# Designing a nanobody against a Gemmiger transcriptional regulator

The target is a transcriptional regulator from Gemmiger, possibly one domain of it: MEAQIFNQRYHSYAEIQNVPDRMRWCRYHMGLMQKEVAALVGISEGVYMGLEKARNEYYEKDVVDKLAALFHIPVQDLLDEYNAFMYNDPAKKIREYRMSLGLGTERFARKIGTSDTCVRSWENNTKLISRKSWERCFKGKIK

The starting nanobody, numbered sequentially rather than by an antibody scheme, is: EVQLVESGGGLVQAGGSLRLSCVASGITFSEYLTAWYRQPPGNERDWVATIVDENTADADSVKGRFTVSRDNAKNTLYLQMNSLEPEDTATYYCWDRVNKIWGQGTLVTVSS

In silico complex, binder last:
């Protein structure tokens, strides 16, 4: 019943514009319970439920890769804009953007409204940039 | 008509093993949607194990003891059950979710 009601919202997979609905569509068409998907990709049911409800800010690459393989879809279909940024070496993206501007980390930090320590930690992978910081500093500025 | 037929059940001593088979006729098993369930006496059906492509998952109650596999050429789903316990006593069913079809079941009785 829930799957039937959900599937009436979309005529095809291609219409779906958000990651949670793509996950639900794939799971419903495969006839899987959330606990089955979670077990198949090696995460807890609670973690998977959180992904379907958009509660998780960051998707670990390994989890995304396994879900994409399970659902037989491109990895990109499971990545919103922030998680697409995080999936493909965010440290490198930040460093390359800074270097394209010809700036050292201190001047770059001032330009984007953060600290030199944050920029250094992002570029050397000691701290992952949060969604809030990414939205403030990089959204719409890096492809 | 479409049918799923389970076999391989029987009486076995605790600690023993059994291999169940489920053969489909009138349909080809979906790669995504084949699973084993069981119904203990007087209880509801519980999920046991699922296979999708080459990946498998099993319920915590049977973790590490049961292995699901599939032979697509023979249109057959298998459940290898090891280290059986009296709590595993149940009628075992295979399930195809796309066609929404249950088999008739095969009884497994595990004696202490």
């Amino acid at each position: 019943m829930e799957a039937q009601i959900f599937n009436q919202r979309y005529h095809s997979y291609a219409e779906i514009q958000n990651v949670p609905d793509r996950m639900r569509w794939c799971r419903y068409h495969m006839g899987l319970m959330q606990k089955e998907v979670a077990a198949l990709v090696g995460i807890s049911e609670g973690v998977y439920m959180g992904l379907e409800k958009a509660r998780n800010e960051y998707y670990e690459k390994d989890v995304v890769d396994k879900l994409a393989a399970l659902f037989h879809i491109p990895v990109q279909d499971l990545l919103d804009e922030y998680n697409a940024f995080m999936y493909n070496d965010p440290a490198k993206k930040i460093r390359e953007y800074r270097m394209s501007l010809g700036l050292g980390t201190e001047r770059f930090a001032r330009k984007i409204g953060t600290s030199d320590t944050c920029v250094r930690s992002w570029e050397n992978n000691t701290k992952l940039i949060s969604r809030k910081s990414w939205e403030r500093c990089f959204k719409g500025k890096i492809k | 008509e479409v049918q799923l037929v389970e076999s391989g059940g029987g009486l076995v001593q605790a600690g023993g093993s059994l291999r169940l088979s489920c053969v489909a006729s009138g349909i080809t098993f979906s790669e995504y949607l084949t699973a084993w369930y069981r119904q203990p006496p007087g209880n509801e059906r519980d999920w046991v194990a699922t296979i999708v492509d080459e990946n498998t998952a099993d319920a915590d109650s049977v973790k590490g003891r049961f292995t699901v596999s599939r032979d697509n050429a023979k249109n057959t789903l298998y459940l290898q059950m090891n280290s059986l316990e009296p709590e595993d006593t149940a009628t075992y069913y295979c399930w195809d979710r796309v066609n929404k079809i249950w088999g008739q079941g095969t009884l497994v009785t595990v004696s202490s």

All structures and effects on binding here are a model's predictions, plausible guesses rather than measurements.

## The CDR loops and target G31, E36, L40 and L70

Binder V52 in CDR2 rests against target L40 and L70, while V98 in CDR3 has no steady contact. What do V52M and V98G do together?

The design ranks lower than the starting sequence and has no reliable placement on the target. Flexible methionine may fit the leucines poorly, or glycine may loosen CDR3.

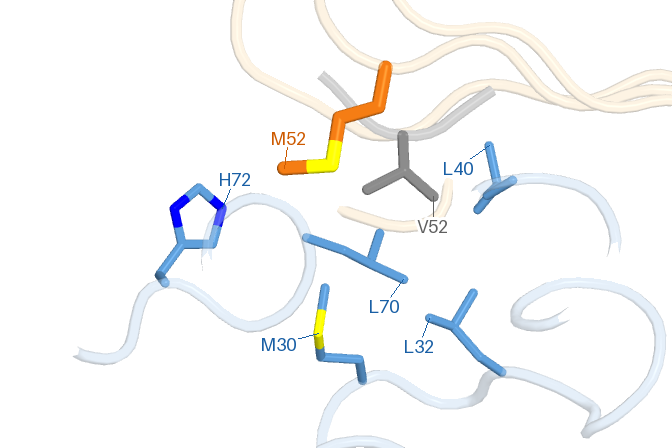
V52M near target L40 and L70, with the old side chain gray, the new one orange and target residues blue. The close-ups each come from a single predicted structure, whose polar contacts are dashed; the text follows the consensus of the predictions, so the two can differ.

Binder R97 in CDR3 forms a salt bridge with target E36 and a hydrogen bond to the backbone of G31. Binder Y32 in CDR1 has no steady partner. How do Y32M and R97Y fare?

They rank lower, and the binding mode becomes uncertain. Losing the salt bridge is a likely cause, though Y32M may contribute.

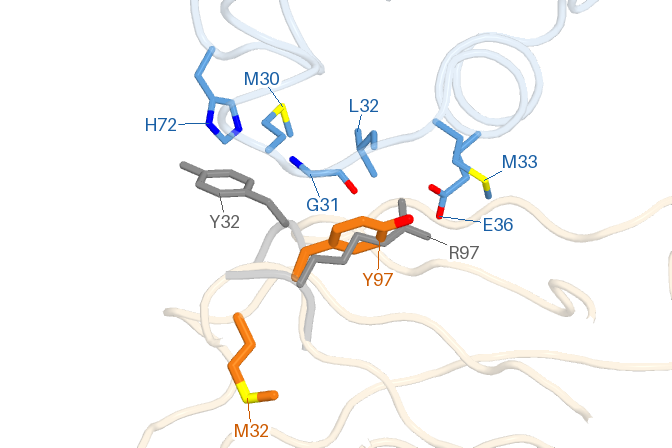
R97Y and Y32M laid onto the earlier pose, with target G31 and E36.

What if R97Q alone replaces the arginine that reaches target G31 and E36?

This also ranks lower, with no dependable pose. Glutamine can donate hydrogen bonds but is shorter and neutral, which suggests that the site needs reach or positive charge.

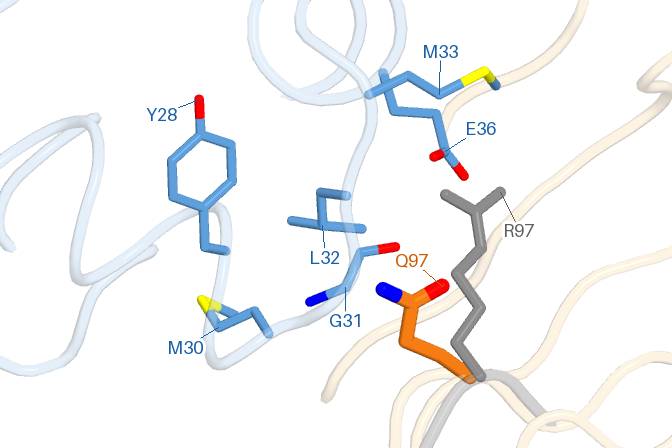
R97Q laid onto the earlier pose, near target G31 and E36.

Binder V52 touches target L40 and L70, and binder D53 hydrogen-bonds to target H72. What follows from V52W with D53R?

The design ranks far higher and becomes the parent sequence. W52 covers target L40, A69 and L70, while R53 only grazes A69. The nanobody shifts, so that its N55 hydrogen-bonds to the backbone of target L40 and its A57 trades target A39 for E36. Binder L33 leaves target M30, and R97 loses its packing against G31. The broad indole ring probably suits this hydrophobic patch, though the pair does not separate the two mutations' effects.

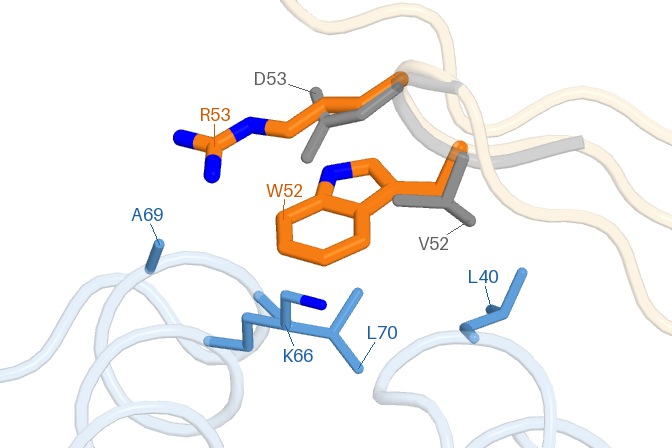
V52W and D53R near target L40, A69 and L70, with the old binder laid onto the new pose.

## CDR1, CDR2 and the target's leucines

Binder L33 in CDR1 now lies against target L32 and L70. How does L33K compare?

It ranks far lower, and no convincing complex forms in the model. Lysine would put a charge between two leucines, where shedding its water is probably costly.

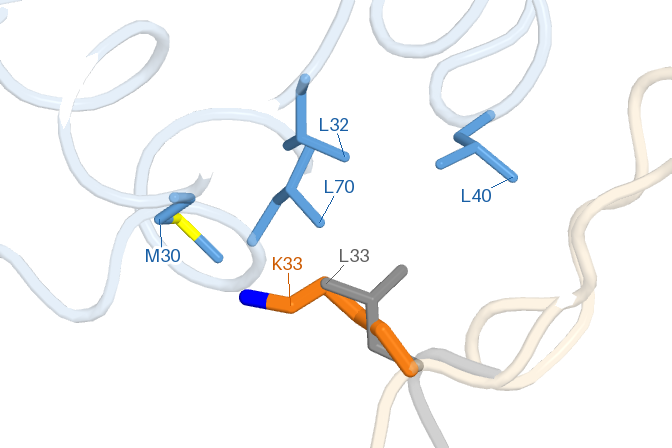
L33K laid onto the earlier pose, beside target L32 and L70.

Binder T50 in CDR2 hydrogen-bonds to target E36 and touches L40, while W52 spans target L40, A69 and L70. What is the effect of T50S with W52Y?

The pair ranks far below the parent sequence and lacks a reliable pose. Both mutations keep the general chemistry but remove nonpolar surface, so either could loosen the packing around target L40.

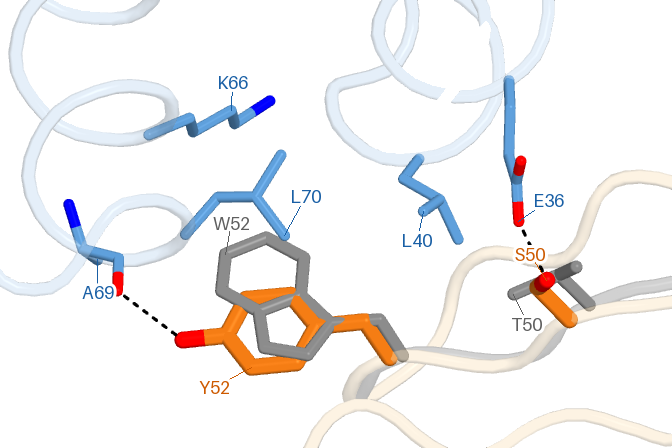
W52Y and T50S with target E36, L40, A69 and L70.

Binder R53 grazes target A69, and A57 in CDR2 sits against target E36 and L40. Where does a design with R53I and A57L land?

It ranks much lower, with its placement unresolved. Leucine may be too bulky so close to the target helix, although the change at binder position 53 could also matter.

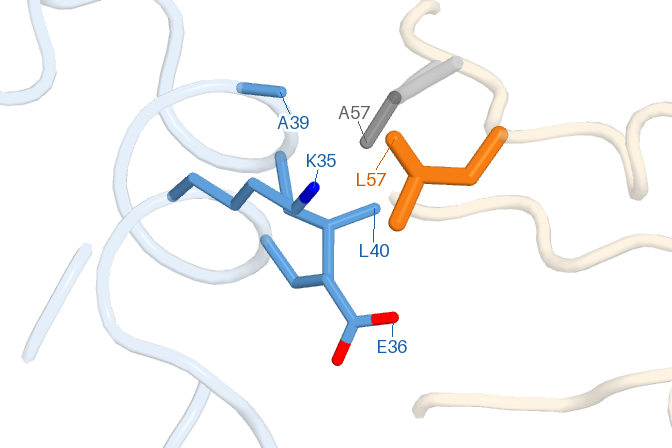
A57L beside target K35, E36, A39 and L40.

Binder N55 hydrogen-bonds to the backbone of target L40, and A57 touches target E36 and L40. What happens with N55D and A57G?

This design ranks lower. D55 loses the hydrogen bond and only brushes target L40, while G57 scarcely reaches target A39 and L40. The pose shifts: W52 exchanges target A69 for M30, and R97 settles against target G31. Aspartate's side chain cannot donate to a backbone carbonyl and glycine lacks alanine's methyl group, so either may explain the drop.

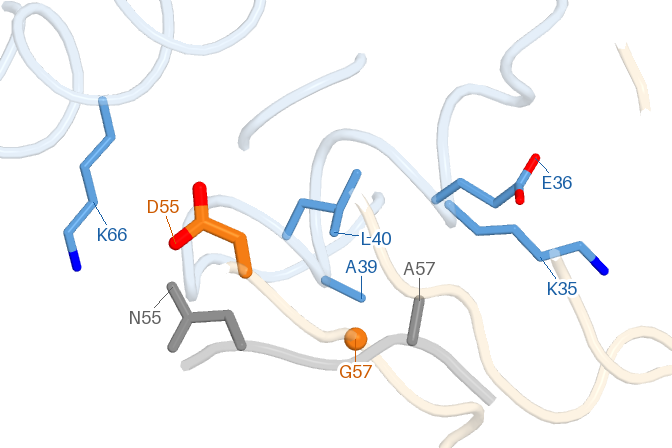
A57G and N55D near target E36, A39 and L40.

## Positions 98, 32 and 34 in CDR3 and CDR1

Binder V98 has no steady contact with the target. What does V98Y do?

It ranks higher and is carried forward. Y98 lies against target M30 and H72 and hydrogen-bonds to the backbone of L70. Tyrosine apparently spans a gap that valine cannot, offering both a ring for packing and a polar tip.

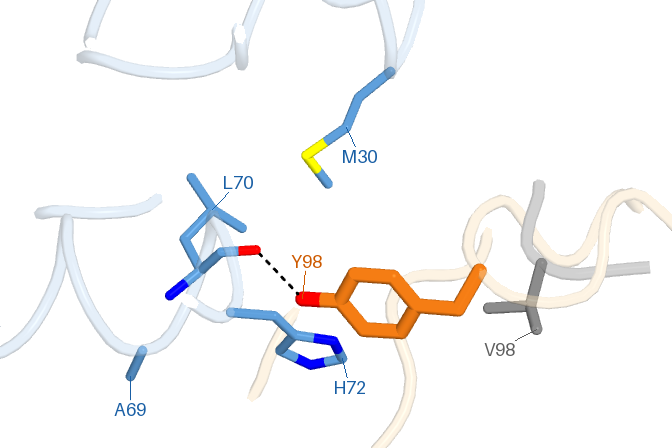
V98Y with target M30, L70 and H72.

Neither Y32 nor T34 in the binder's CDR1 touches the target consistently. How do Y32E and T34L affect the ranking?

The design ranks higher, and both mutations join the parent sequence. Neither new residue makes a steady contact, so the contacts do not explain the gain.

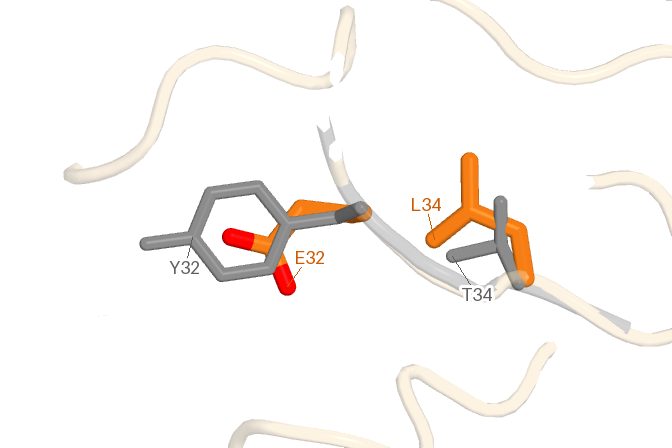
Y32E and T34L, with no target residue close enough to be drawn.

## Around target L70 and E36

Binder W52 now touches target L40, K66, A69 and L70, and Y98 meets target M30, H72 and the L70 backbone. What comes of W52P with Y98E?

The result ranks far lower and has no trustworthy pose. Two aromatic surfaces vanish at once, which probably strips away much of the packing, and proline may also distort CDR2.

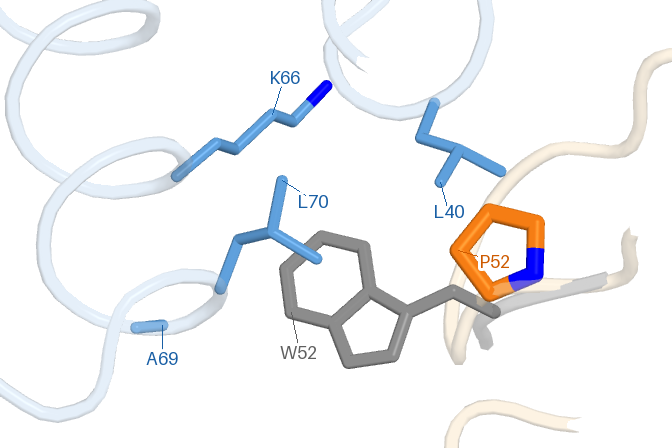
W52P laid onto the earlier pose, near target L40, K66, A69 and L70.

Binder R97 now runs along target M30 and L32, hydrogen-bonds to the M30 and G31 backbone, and pairs with E36. Binder D58 in CDR2 just brushes target K35. How do D58L and R97M fare?

Together they rank lower. M97 keeps the packing against target M30 and L32 but loses the hydrogen bonds and salt bridge, and L58 has no steady contact. Methionine seems to replace only arginine's nonpolar stem, though D58L may share the cost.

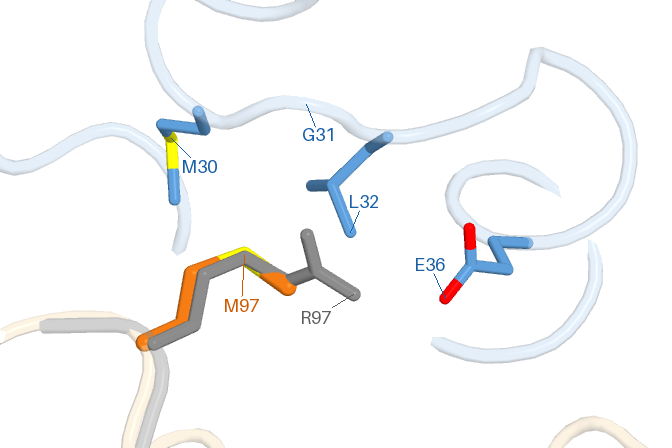
R97M with target M30, G31, L32 and E36.

Binder L33 contacts target L32 and L70, while R53 is at the edge of target A69. What about L33F with R53T?

The design ranks far lower, and the model cannot place it with confidence. A rigid phenyl ring may not fit where leucine does, but R53T cannot be ruled out as the cause.

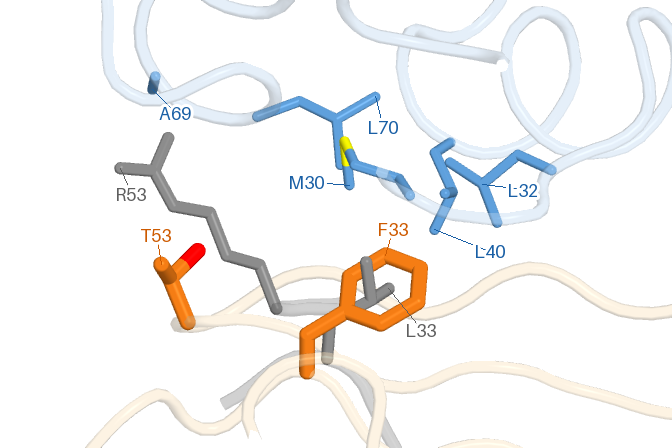
L33F and R53T near target L32, A69 and L70.

Binder W52 covers target L40, K66, A69 and L70, and Y98 reaches target M30, L70 and H72. How does W52F with Y98G compare?

It ranks far beneath the parent sequence, without a settled binding mode. Phenylalanine offers a smaller ring and glycine no side chain at all, so lost packing at either site could be responsible.

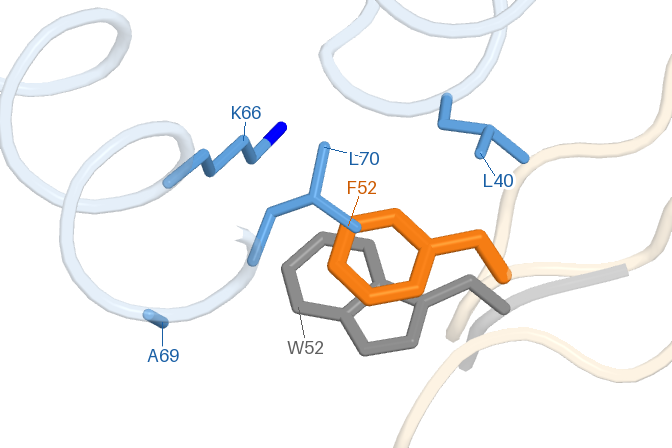
W52F laid onto the earlier pose, with target L40, K66, A69 and L70.

What if W52Q alone changes the residue facing target L40, K66, A69 and L70?

This single mutation ranks far lower and leaves no reliable pose. It isolates the importance of binder position 52, where a smaller, polar amide probably cannot cover the largely nonpolar patch.

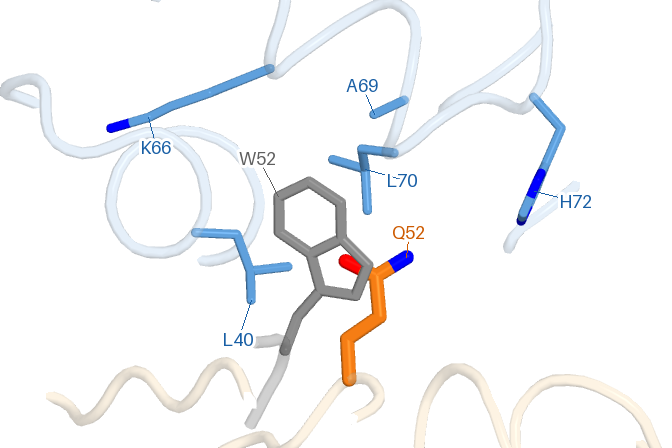
W52Q beside target L40, K66, A69 and L70.

Binder R97 pairs with target E36 and bonds to the backbone of M30 and G31. What does R97D do?

The design ranks much lower, and its position on the target is uncertain. Aspartate is probably too short for those backbone bonds, and its negative charge would be expected to repel target E36.

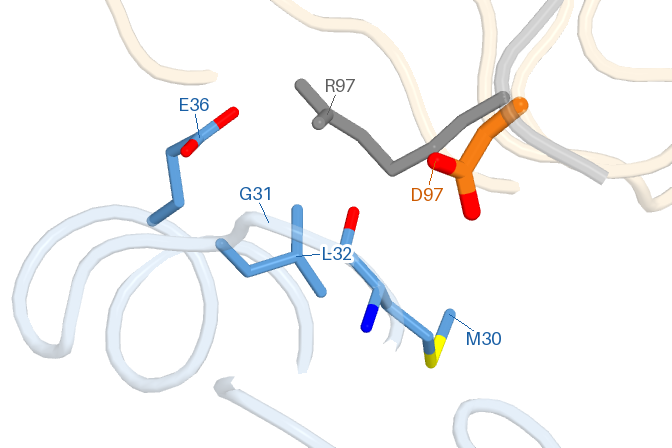
R97D laid onto the earlier pose, near target M30, G31 and E36.

Binder W52 lies across target L40, K66, A69 and L70, and A57 touches target E36. Where does W52Y with A57V rank?

It ranks lower. Y52 keeps target L40 and L70 and hydrogen-bonds to the A69 backbone, but loses the packing against K66 and A69. V57 touches target K35, E36 and A39. The new contacts may not make up for the smaller ring, or valine may crowd the helix.

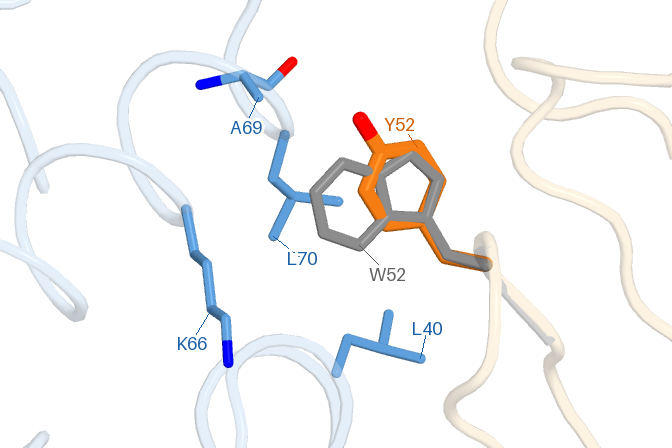
W52Y with target L40, K66, A69 and L70.

## The whole interface

The best design carries Y32E, T34L, V52W, D53R and V98Y. It ranks far higher than the start, and its interface is predicted with confidence.

Its sequence is: EVQLVESGGGLVQAGGSLRLSCVASGITFSEELLAWYRQPPGNERDWVATIWRENTADADSVKGRFTVSRDNAKNTLYLQMNSLEPEDTATYYCWDRYNKIWGQGTLVTVSS

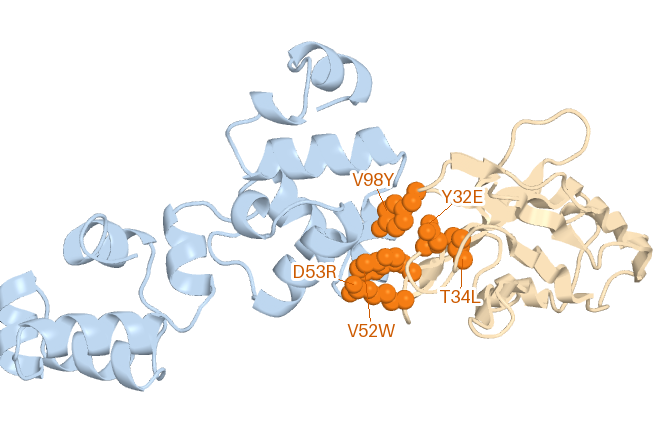
The final complex, with the target pale blue, the binder pale orange and side chains that differ from the start as orange spheres.

The predictions favor hydrophobic cover around target L70. Binder position 52 suits tryptophan, spread over target L40, K66, A69 and L70, and position 33 suits leucine, against target L32 and L70. Tyrosine at binder position 98 extends the interface to target M30 and H72 and adds a backbone hydrogen bond.

They also favor polar partners for target E36: a salt bridge from binder R97, which bonds to the target's M30 and G31 backbone too, and hydrogen bonds from binder T50 and W47. Binder N55 holds the backbone of target L40, small A57 sits against target E36, and D60 pairs with target K35. The framework residues W47 and D60 are never mutated, so their roles rest on modelled contacts alone.

Single mutations argue against lysine at binder position 33, glutamine at 52, and glutamine or aspartate at 97. Paired mutations suggest, less firmly, avoiding smaller rings at 52, phenylalanine at 33, and changes to T50, N55 or A57. Binder E32 and L34 are favored together, for reasons the contacts do not reveal.